The target is a bacterial core-binding (CB) domain-containing protein, possibly just one domain of it: MNERTLKEYHLEWEDFNIYAKHILNKNIKEIEEEDIILYSEVLELMGFSKRSIRTKLTRIRNIMKEQRS

The starting binder is an antibody Fv: VH: EVQLLESGPGLVKPSQTLSLTCTVSGGSITGRREAWSWIRQHPGKGLEWIGYITYKGSTKYNPSLKSRVAMSVDTSKNQFSLTLSSVTAADTAVYYCARNELLLIKIDIWGQGTLVTVSS VL: DIQMTQSPSSLSASVGDRVTIACRASQSVFSVLNWYQQKPGKAPKLLIYAASNLQSGVPSRFSGSGSGTDFTLTISSVRPEDFATYFCQQANFSPYTFGQGTKVDIK

This is the structural model for those sequences.
């Protein structure tokens, strides 16, 4: 994983955590799939493509799976 | 500290096009977490969201105004602009530019507002 | 369009009073509801975002609650500087619509 990709991954996770804390009022352990779908609408507003959004959501799901294992 | 300032003519004749520019200082317009909004307030009335534009040029407009509204962004000048065509007296209002924070879904910074009067 | 209805349209309060302002949406906006304060001749100022989050720099006497269609802004102990008009705004569905405002007069 190159430095640019690692940086993007870290920023994506930070944004999701900010959203979960302030908009959803949930800890990461409380996040449900419906919450991730709602977050995808925020990513659309930010102008990301459908493919980019799918990739970002997959990364978020993978991080949560690792932290819950 | 980010500040927003509206500029443009305060008087516009009916049927003409209203044009306003918002200059952003103390920060860059080029963040993906922000959209740049126009909101207006009619005399003695409430607030009406006109629309916003992102720094990449993506727009969202109030459907009630969509046929007459256009927005643009000039990142080299750190500015965004509004045009409203075919104006009538009903378009007389104080026009605000503002920053929408997209992640937390809030309008967190407002310009001071500029009165635009539509009159013969 | 989602209509936002505030009540009351105006009220008067003495310094130290608890003030509550209601905002009702014509359909659910979940928790994506903001509150703004506007003093005469000034631009609106954000107070509360996402129904209950206090914006940085806003006094803790301001609080928000609610979800779905019914929301409340509370000023726990009104001060003279709280004389203003207050607006709610839903930000979940375009067009992002504002309530008609509630004018608070301080005696």
């Amino acid at each position: 994983m190159n430095e640019r990709t690692l940086k993007e991954y870290h920023l994506e996770w930070e944004d999701f955590n900010i959203y979960a804390k302030h908009i959803l009022n949930k800890n990461i352990k409380e996040i449900e799939e419906e919450d991730i779908i709602l977050y995808s609408e925020v990513l659309e507003l930010m102008g990301f493509s459908k493919r980019s959004i799918r990739t970002k959501l997959t990364r978020i799901r993978n991080i949560m799976k690792e932290q819950r294992s | 500290e980010v500040q927003l300032l509206e500029s443009g003519p305060g008087l516009v004749k009916p049927s003409q096009t209203l044009s306003l520019t918002c200059t952003v200082s103390g920060g860059s317009i080029t963040g993906r977490r922000e959209a740049w909004s126009w909101i207006r307030q009619h005399p003695g009335k409430g607030l009406e969201w006109i629309g916003y534009i992102t720094y990449k040029g993506s727009t969202k407009y109030n459907p009630s105004l969509k046929s007459r509204v256009a927005m643009s962004v000039d990142t080299s000048k750190n500015q965004f602009s509004l045009t409203l065509s075919s104006v009538t007296a009903a378009d007389t209002a104080v026009y605000y530019c503002a920053r929408n924070e997209l992640l937390l879904i809030k309008i967190d910074i407002w310009g001071q507002g500029t009165l635009v009067t539509v009159s013969s | 369009d989602i209509q936002m209805t505030q009540s009351p349209s105006s009220l008067s309060a003495s310094v130290g009073d608890r003030v509550t302002i209601a905002c009702r949406a014509s359909q659910s906006v979940f928790s994506v509801l903001n509150w703004y304060q506007q003093k005469p001749g000034k631009a609106p100022k954000l107070l509360i975002y996402a129904a209950s989050n206090l914006q940085s720099g806003v006094p803790s006497r301001f609080s928000g609650s609610g979800s779905g269609t019914d929301f409340t802004l509370t000023i726990s102990s009104v001060r003279p500087e709280d004389f203003a008009t207050y607006f709610c705004q839903q930000a979940n569905f375009s067009p992002y619509t504002f309530g008609q405002g509630t004018k608070v007069d301080i005696k």

The site is mostly helical, with one stretch of the target presenting D15, I18, Y19, H22 and I23, and another presenting L45 and M46, followed by a loop bearing F48. CDR-H3 lies across the middle, flanked by CDR-H1 near D15 and F48 and by CDR-L2 near H22. Binder residues carry HC or LC for heavy or light chain, numbered sequentially along each; residues without a prefix are the target's. All structures and binding outcomes here are computed, and none has been measured. Each mutant is compared with its parent, the best design up to that point.

We begin with HC L103→H, in CDR-H3, where the leucine rests against D15, I18, Y19 and M46. Predicted affinity is lower. The mutant cannot be placed reliably on the target, and a polar ring is probably a poor match for this largely greasy patch.

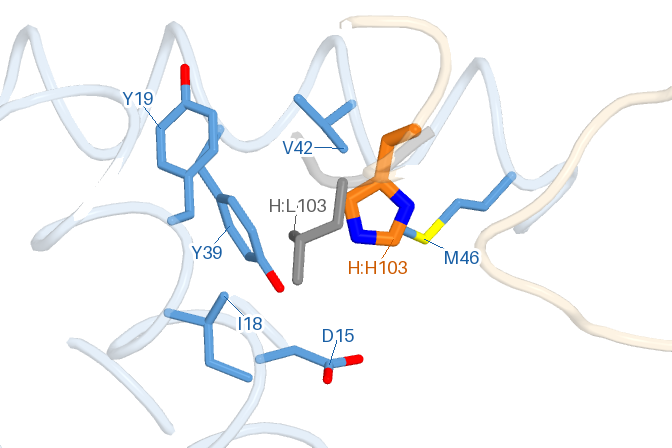
HC L103→H laid onto the parent's pose near D15, I18, Y19 and M46, with the old side chain gray, the new one orange and target residues blue. The close-ups each come from a single predicted structure, whose polar contacts are dashed; a bond that most other predictions lack is treated as absent in the text.

HC L103→E comes with HC L104→S, whose leucine covers I18, H22 and I23. The pair is strongly disfavored by the calculation, and no dependable pose emerges. Two hydrophobic side chains are gone and a carboxylate would sit near D15; either could be costly.

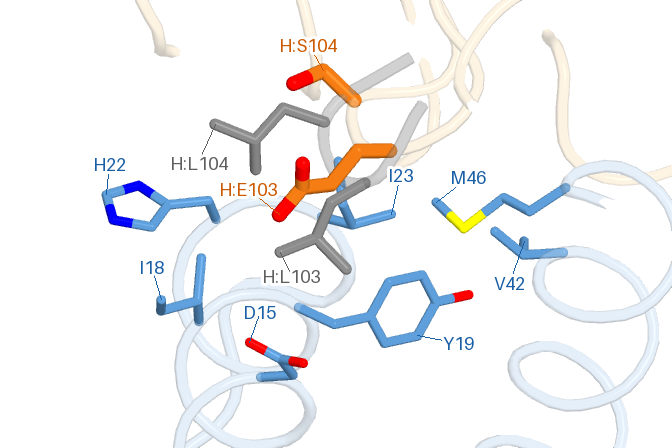
HC L103→E and HC L104→S with D15, I18, Y19, H22, I23 and M46.

HC L103→W and HC L104→A enlarge the first of those same leucines and shrink the second. This mutant ranks worse, with its docking uncertain. Both replacements are hydrophobic, so shape seems to matter as well, though their effects cannot be separated.

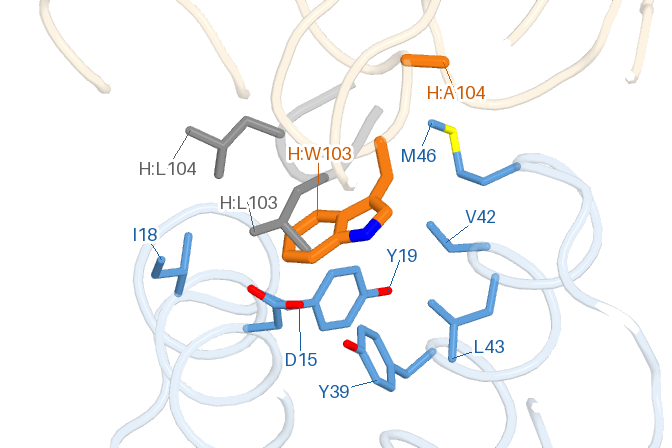
HC L103→W and HC L104→A with D15, I18, Y19 and M46.

LC Y96→F removes a hydroxyl from a CDR-L3 residue that has no consistent contact with the target. Predicted affinity is essentially unchanged, so the parent stays. The phenylalanine makes no lasting contact either.

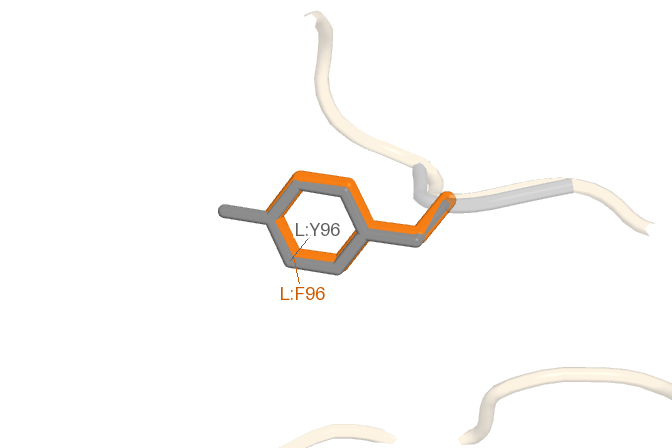
LC Y96→F, with the old binder laid onto the new pose and no target residue close enough to draw.

LC Y96→F is then paired with HC L103→F, again replacing the leucine that meets D15, I18, Y19 and M46. The combination is expected to hurt, and the pose is unresolved. Since the LC mutation is neutral alone, suspicion falls on HC F103, whose flat ring may not fit where a branched leucine does.

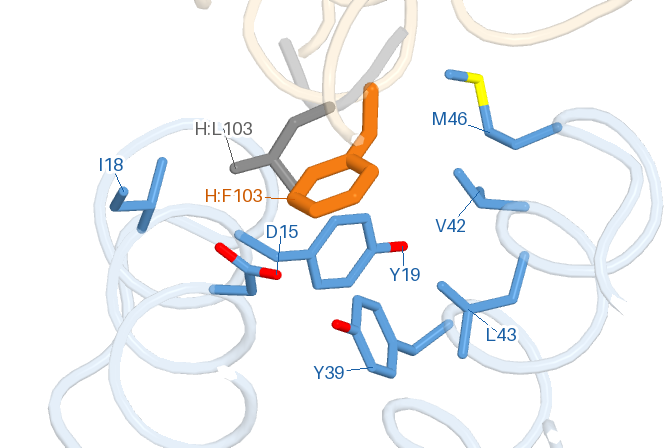
HC L103→F with D15, I18, Y19 and M46.

In CDR-H1, HC R32→G and HC R33→G remove one arginine that lies against F48 and another that forms a salt bridge with D15. They are predicted to diminish binding. No trustworthy complex results, but glycine can supply neither interaction, and two in a row may loosen the loop.

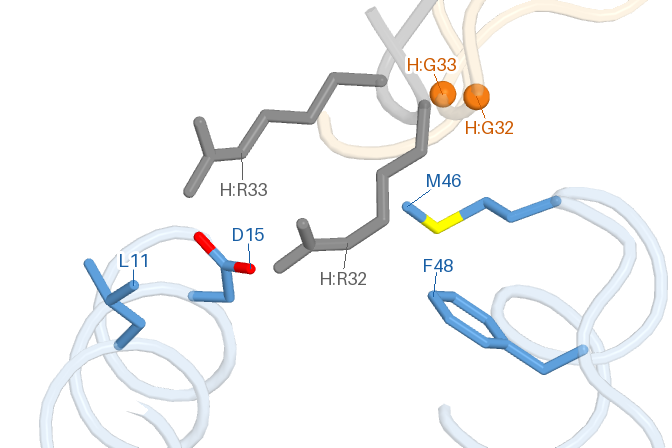
HC R32→G and HC R33→G with D15, M46 and F48.

HC L102→S replaces a leucine touching M46, while LC N53→Q lengthens a side chain hydrogen-bonded to the H22 backbone. The calculation disfavors this mutant and leaves its placement in doubt. Lost hydrophobic cover or a displaced amide could each be responsible.

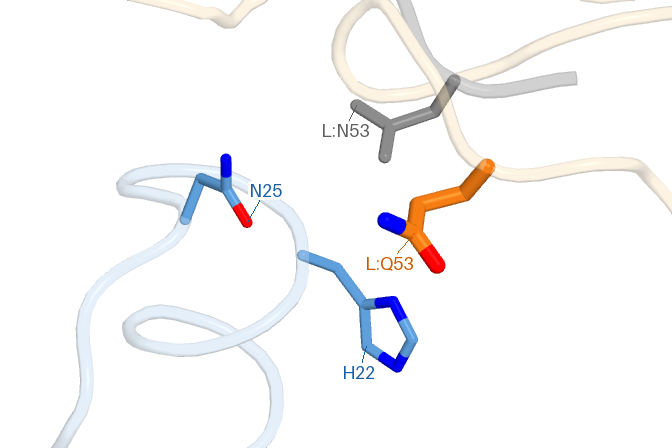
LC N53→Q with H22 and N25.

HC K60→V alters a CDR-H2 lysine that only grazes L45. Predicted affinity is lower, and the binding mode becomes unclear. So slight a contact does not explain the result.

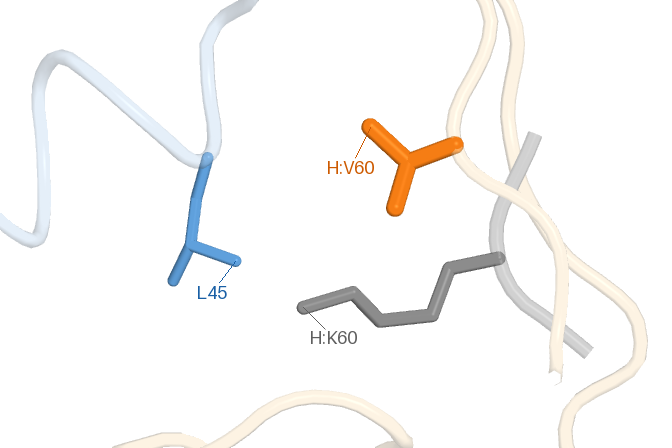
HC K60→V beside L45.

HC Y52→F, at another residue that just brushes L45, is combined with LC Y96→L, at the position without a steady contact. The mutant ranks about level with the parent and is not kept. HC F52 does settle against L45, while LC L96 stays out of the interface, so an added contact need not bring a predicted gain.

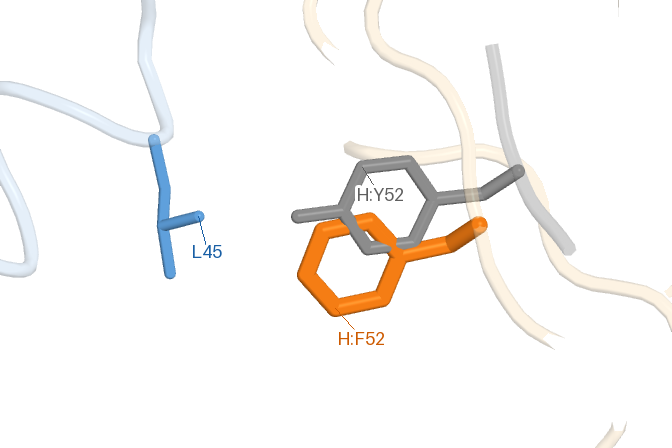
HC Y52→F beside L45.

HC K56→S in CDR-H2 and LC S31→T in CDR-L1 change two residues that do not regularly touch the target. Together they are predicted to boost binding, and this mutant becomes the parent. HC S56 still makes no steady contact, but LC T31 hydrogen-bonds to the I23 backbone. Elsewhere LC F30 reaches L24, and HC R32 gains a hydrogen bond to the G47 backbone. Firmer anchoring at both edges is a plausible reason, though neither mutation is tested alone.

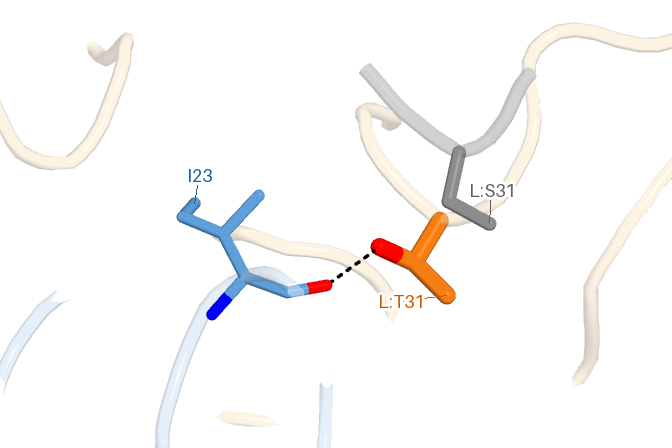
LC S31→T beside I23.

On this new parent, HC L103→Y revisits the leucine in the middle of the site. Predicted affinity is much lower, with no convincing pose. Like the other rings tried here, tyrosine probably has the wrong shape for the space between the target's helices.

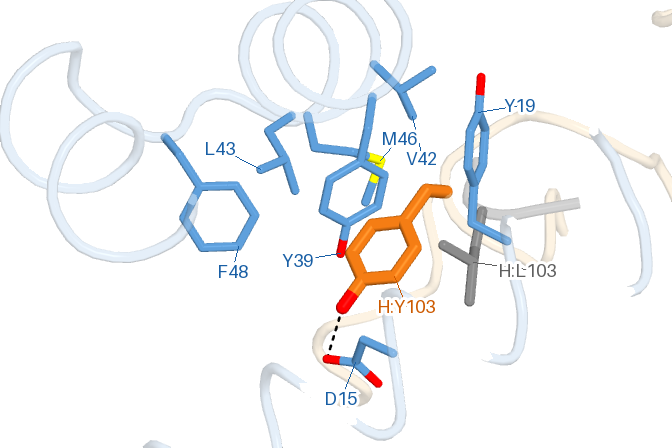
HC L103→Y with D15, Y19, M46 and F48.

HC R32→K replaces an arginine that now hydrogen-bonds to the backbone of M46 and G47 and leans on F48; alongside it, HC L102→I changes the leucine against L45 and M46. The mutant ranks far worse, and its orientation is uncertain. These look conservative, but lysine lacks the flat, multi-donor guanidinium and isoleucine branches closer to the backbone, and either difference might matter.

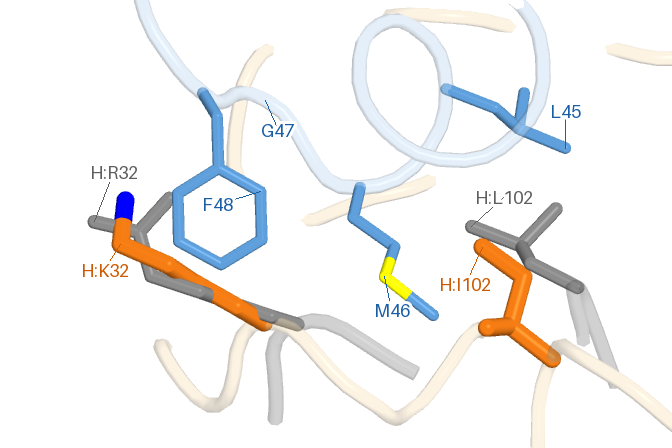
HC R32→K and HC L102→I with L45, M46, G47 and F48.

HC I105→L swaps a CDR-H3 isoleucine that contacts I23 for its isomer. It is expected to help greatly, and is carried forward. The leucine only skims L45, and HC L103 loses its contact with Y19, so the contacts do not account for the gain. Perhaps removing the β-branch lets the loop sit more comfortably.

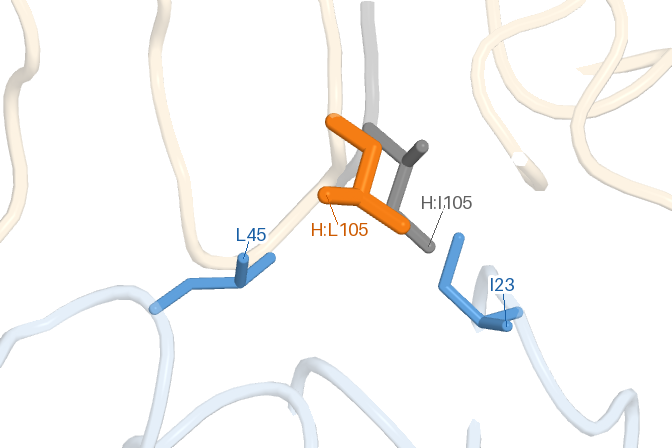
HC I105→L with I23 and L45.

HC L102→M puts a longer, unbranched side chain where leucine rests on M46. Predicted affinity is far lower. Methionine touches both L45 and M46, HC Y52 gains a hydrogen bond to the L45 backbone, and HC L103 reaches Y39. However, HC R32 loses both its bond to the M46 backbone and its contact with F48, which suggests that the arginine's grip is worth more than the additions.

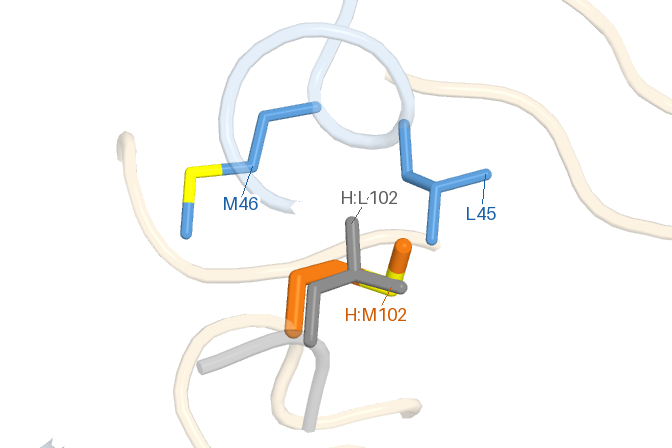
HC L102→M with L45 and M46.

HC R32→H changes that arginine directly, together with LC A50→T at an alanine in light contact with H22 and I23. The calculation strongly disfavors the pair. Histidine keeps the M46 backbone bond and the F48 contact, LC T50 presses on H22, and HC L103 regains Y19. But LC F30 comes away from I23 and L24, and LC T31 loses its hydrogen bond to I23. The bulkier threonine may lift CDR-L1 off the target, although the histidine could also contribute.

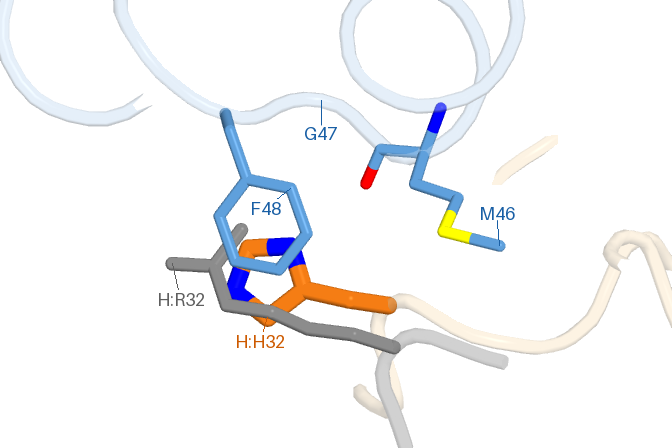
HC R32→H with M46, G47 and F48.

HC R33→K changes the salt-bridge partner of D15, and LC Y49→F changes a framework tyrosine that in this parent lies against H22 without its original hydrogen bond. Predicted affinity is higher, and both mutations pass into the parent. Lysine keeps the salt bridge and adds contact with M46, while phenylalanine stays on H22. The extra packing may help, as may shedding an idle hydroxyl; the credit cannot be divided.

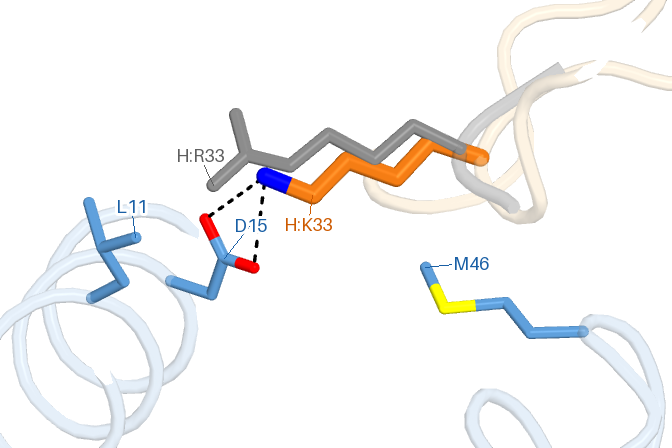
HC R33→K with L11, D15 and M46.

HC K33→Y replaces that lysine on D15 and M46, along with HC K60→Y at the lysine near L45. This mutant ranks far worse. HC Y33 hydrogen-bonds to D15 and touches both D15 and M46, and HC Y60 lies against L45. A neutral hydrogen bond is probably a poor substitute for the salt bridge, but valine was also disfavored in place of HC K60, so losing either lysine may count.

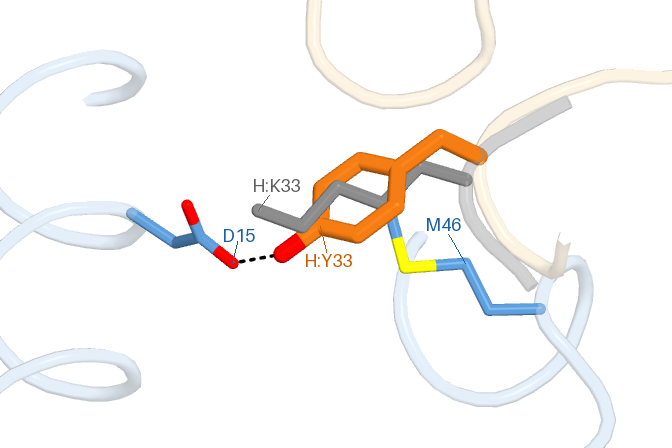
HC K33→Y with D15 and M46.

The best design carries HC R33→K, HC K56→S, HC I105→L, LC S31→T and LC Y49→F. It ranks far better than the start, and its interface is predicted with confidence: VH: EVQLLESGPGLVKPSQTLSLTCTVSGGSITGRKEAWSWIRQHPGKGLEWIGYITYSGSTKYNPSLKSRVAMSVDTSKNQFSLTLSSVTAADTAVYYCARNELLLLKIDIWGQGTLVTVSS VL: DIQMTQSPSSLSASVGDRVTIACRASQSVFTVLNWYQQKPGKAPKLLIFAASNLQSGVPSRFSGSGSGTDFTLTISSVRPEDFATYFCQQANFSPYTFGQGTKVDIK

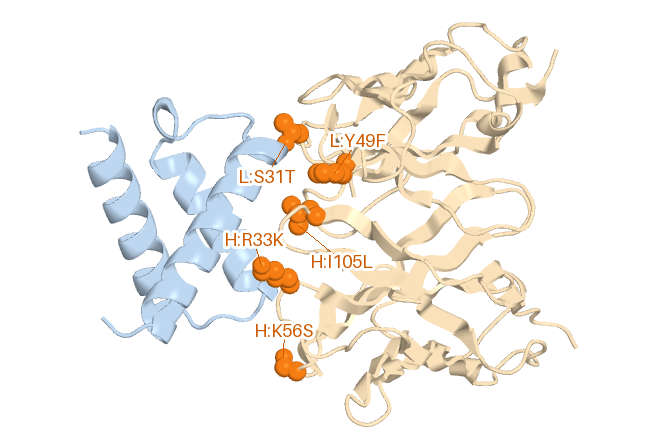
The final complex, with the target pale blue, the binder pale orange and side chains that differ from the start as orange spheres.

For this target, the predictions favor an aliphatic center held by polar contacts at the edges. The center is HC L102 on M46, HC L103 on D15, I18 and M46, and HC L104 on I18, H22 and I23. Every mutant that alters one of these ranks worse, though HC L104 is never changed alone. Leucine is also preferred to isoleucine at HC 105, despite making little contact.

At one edge, the favored designs keep a positive charge at HC 33 for D15, with lysine in the best, and arginine at HC 32 for F48 and the backbone of M46 and G47. At the other, LC F49 offers H22 an aromatic ring, LC F30 covers I23 and L24, and the short polar side chains of LC T31 and LC N53 bond to the backbone of I23 and H22.

The calculations argue against rings at HC 103, methionine at HC 102 and valine at HC 60, and less directly against polar residues in the center or extra bulk at LC 50. Above all, they disfavor designs that gain new contacts while giving up an edge anchor.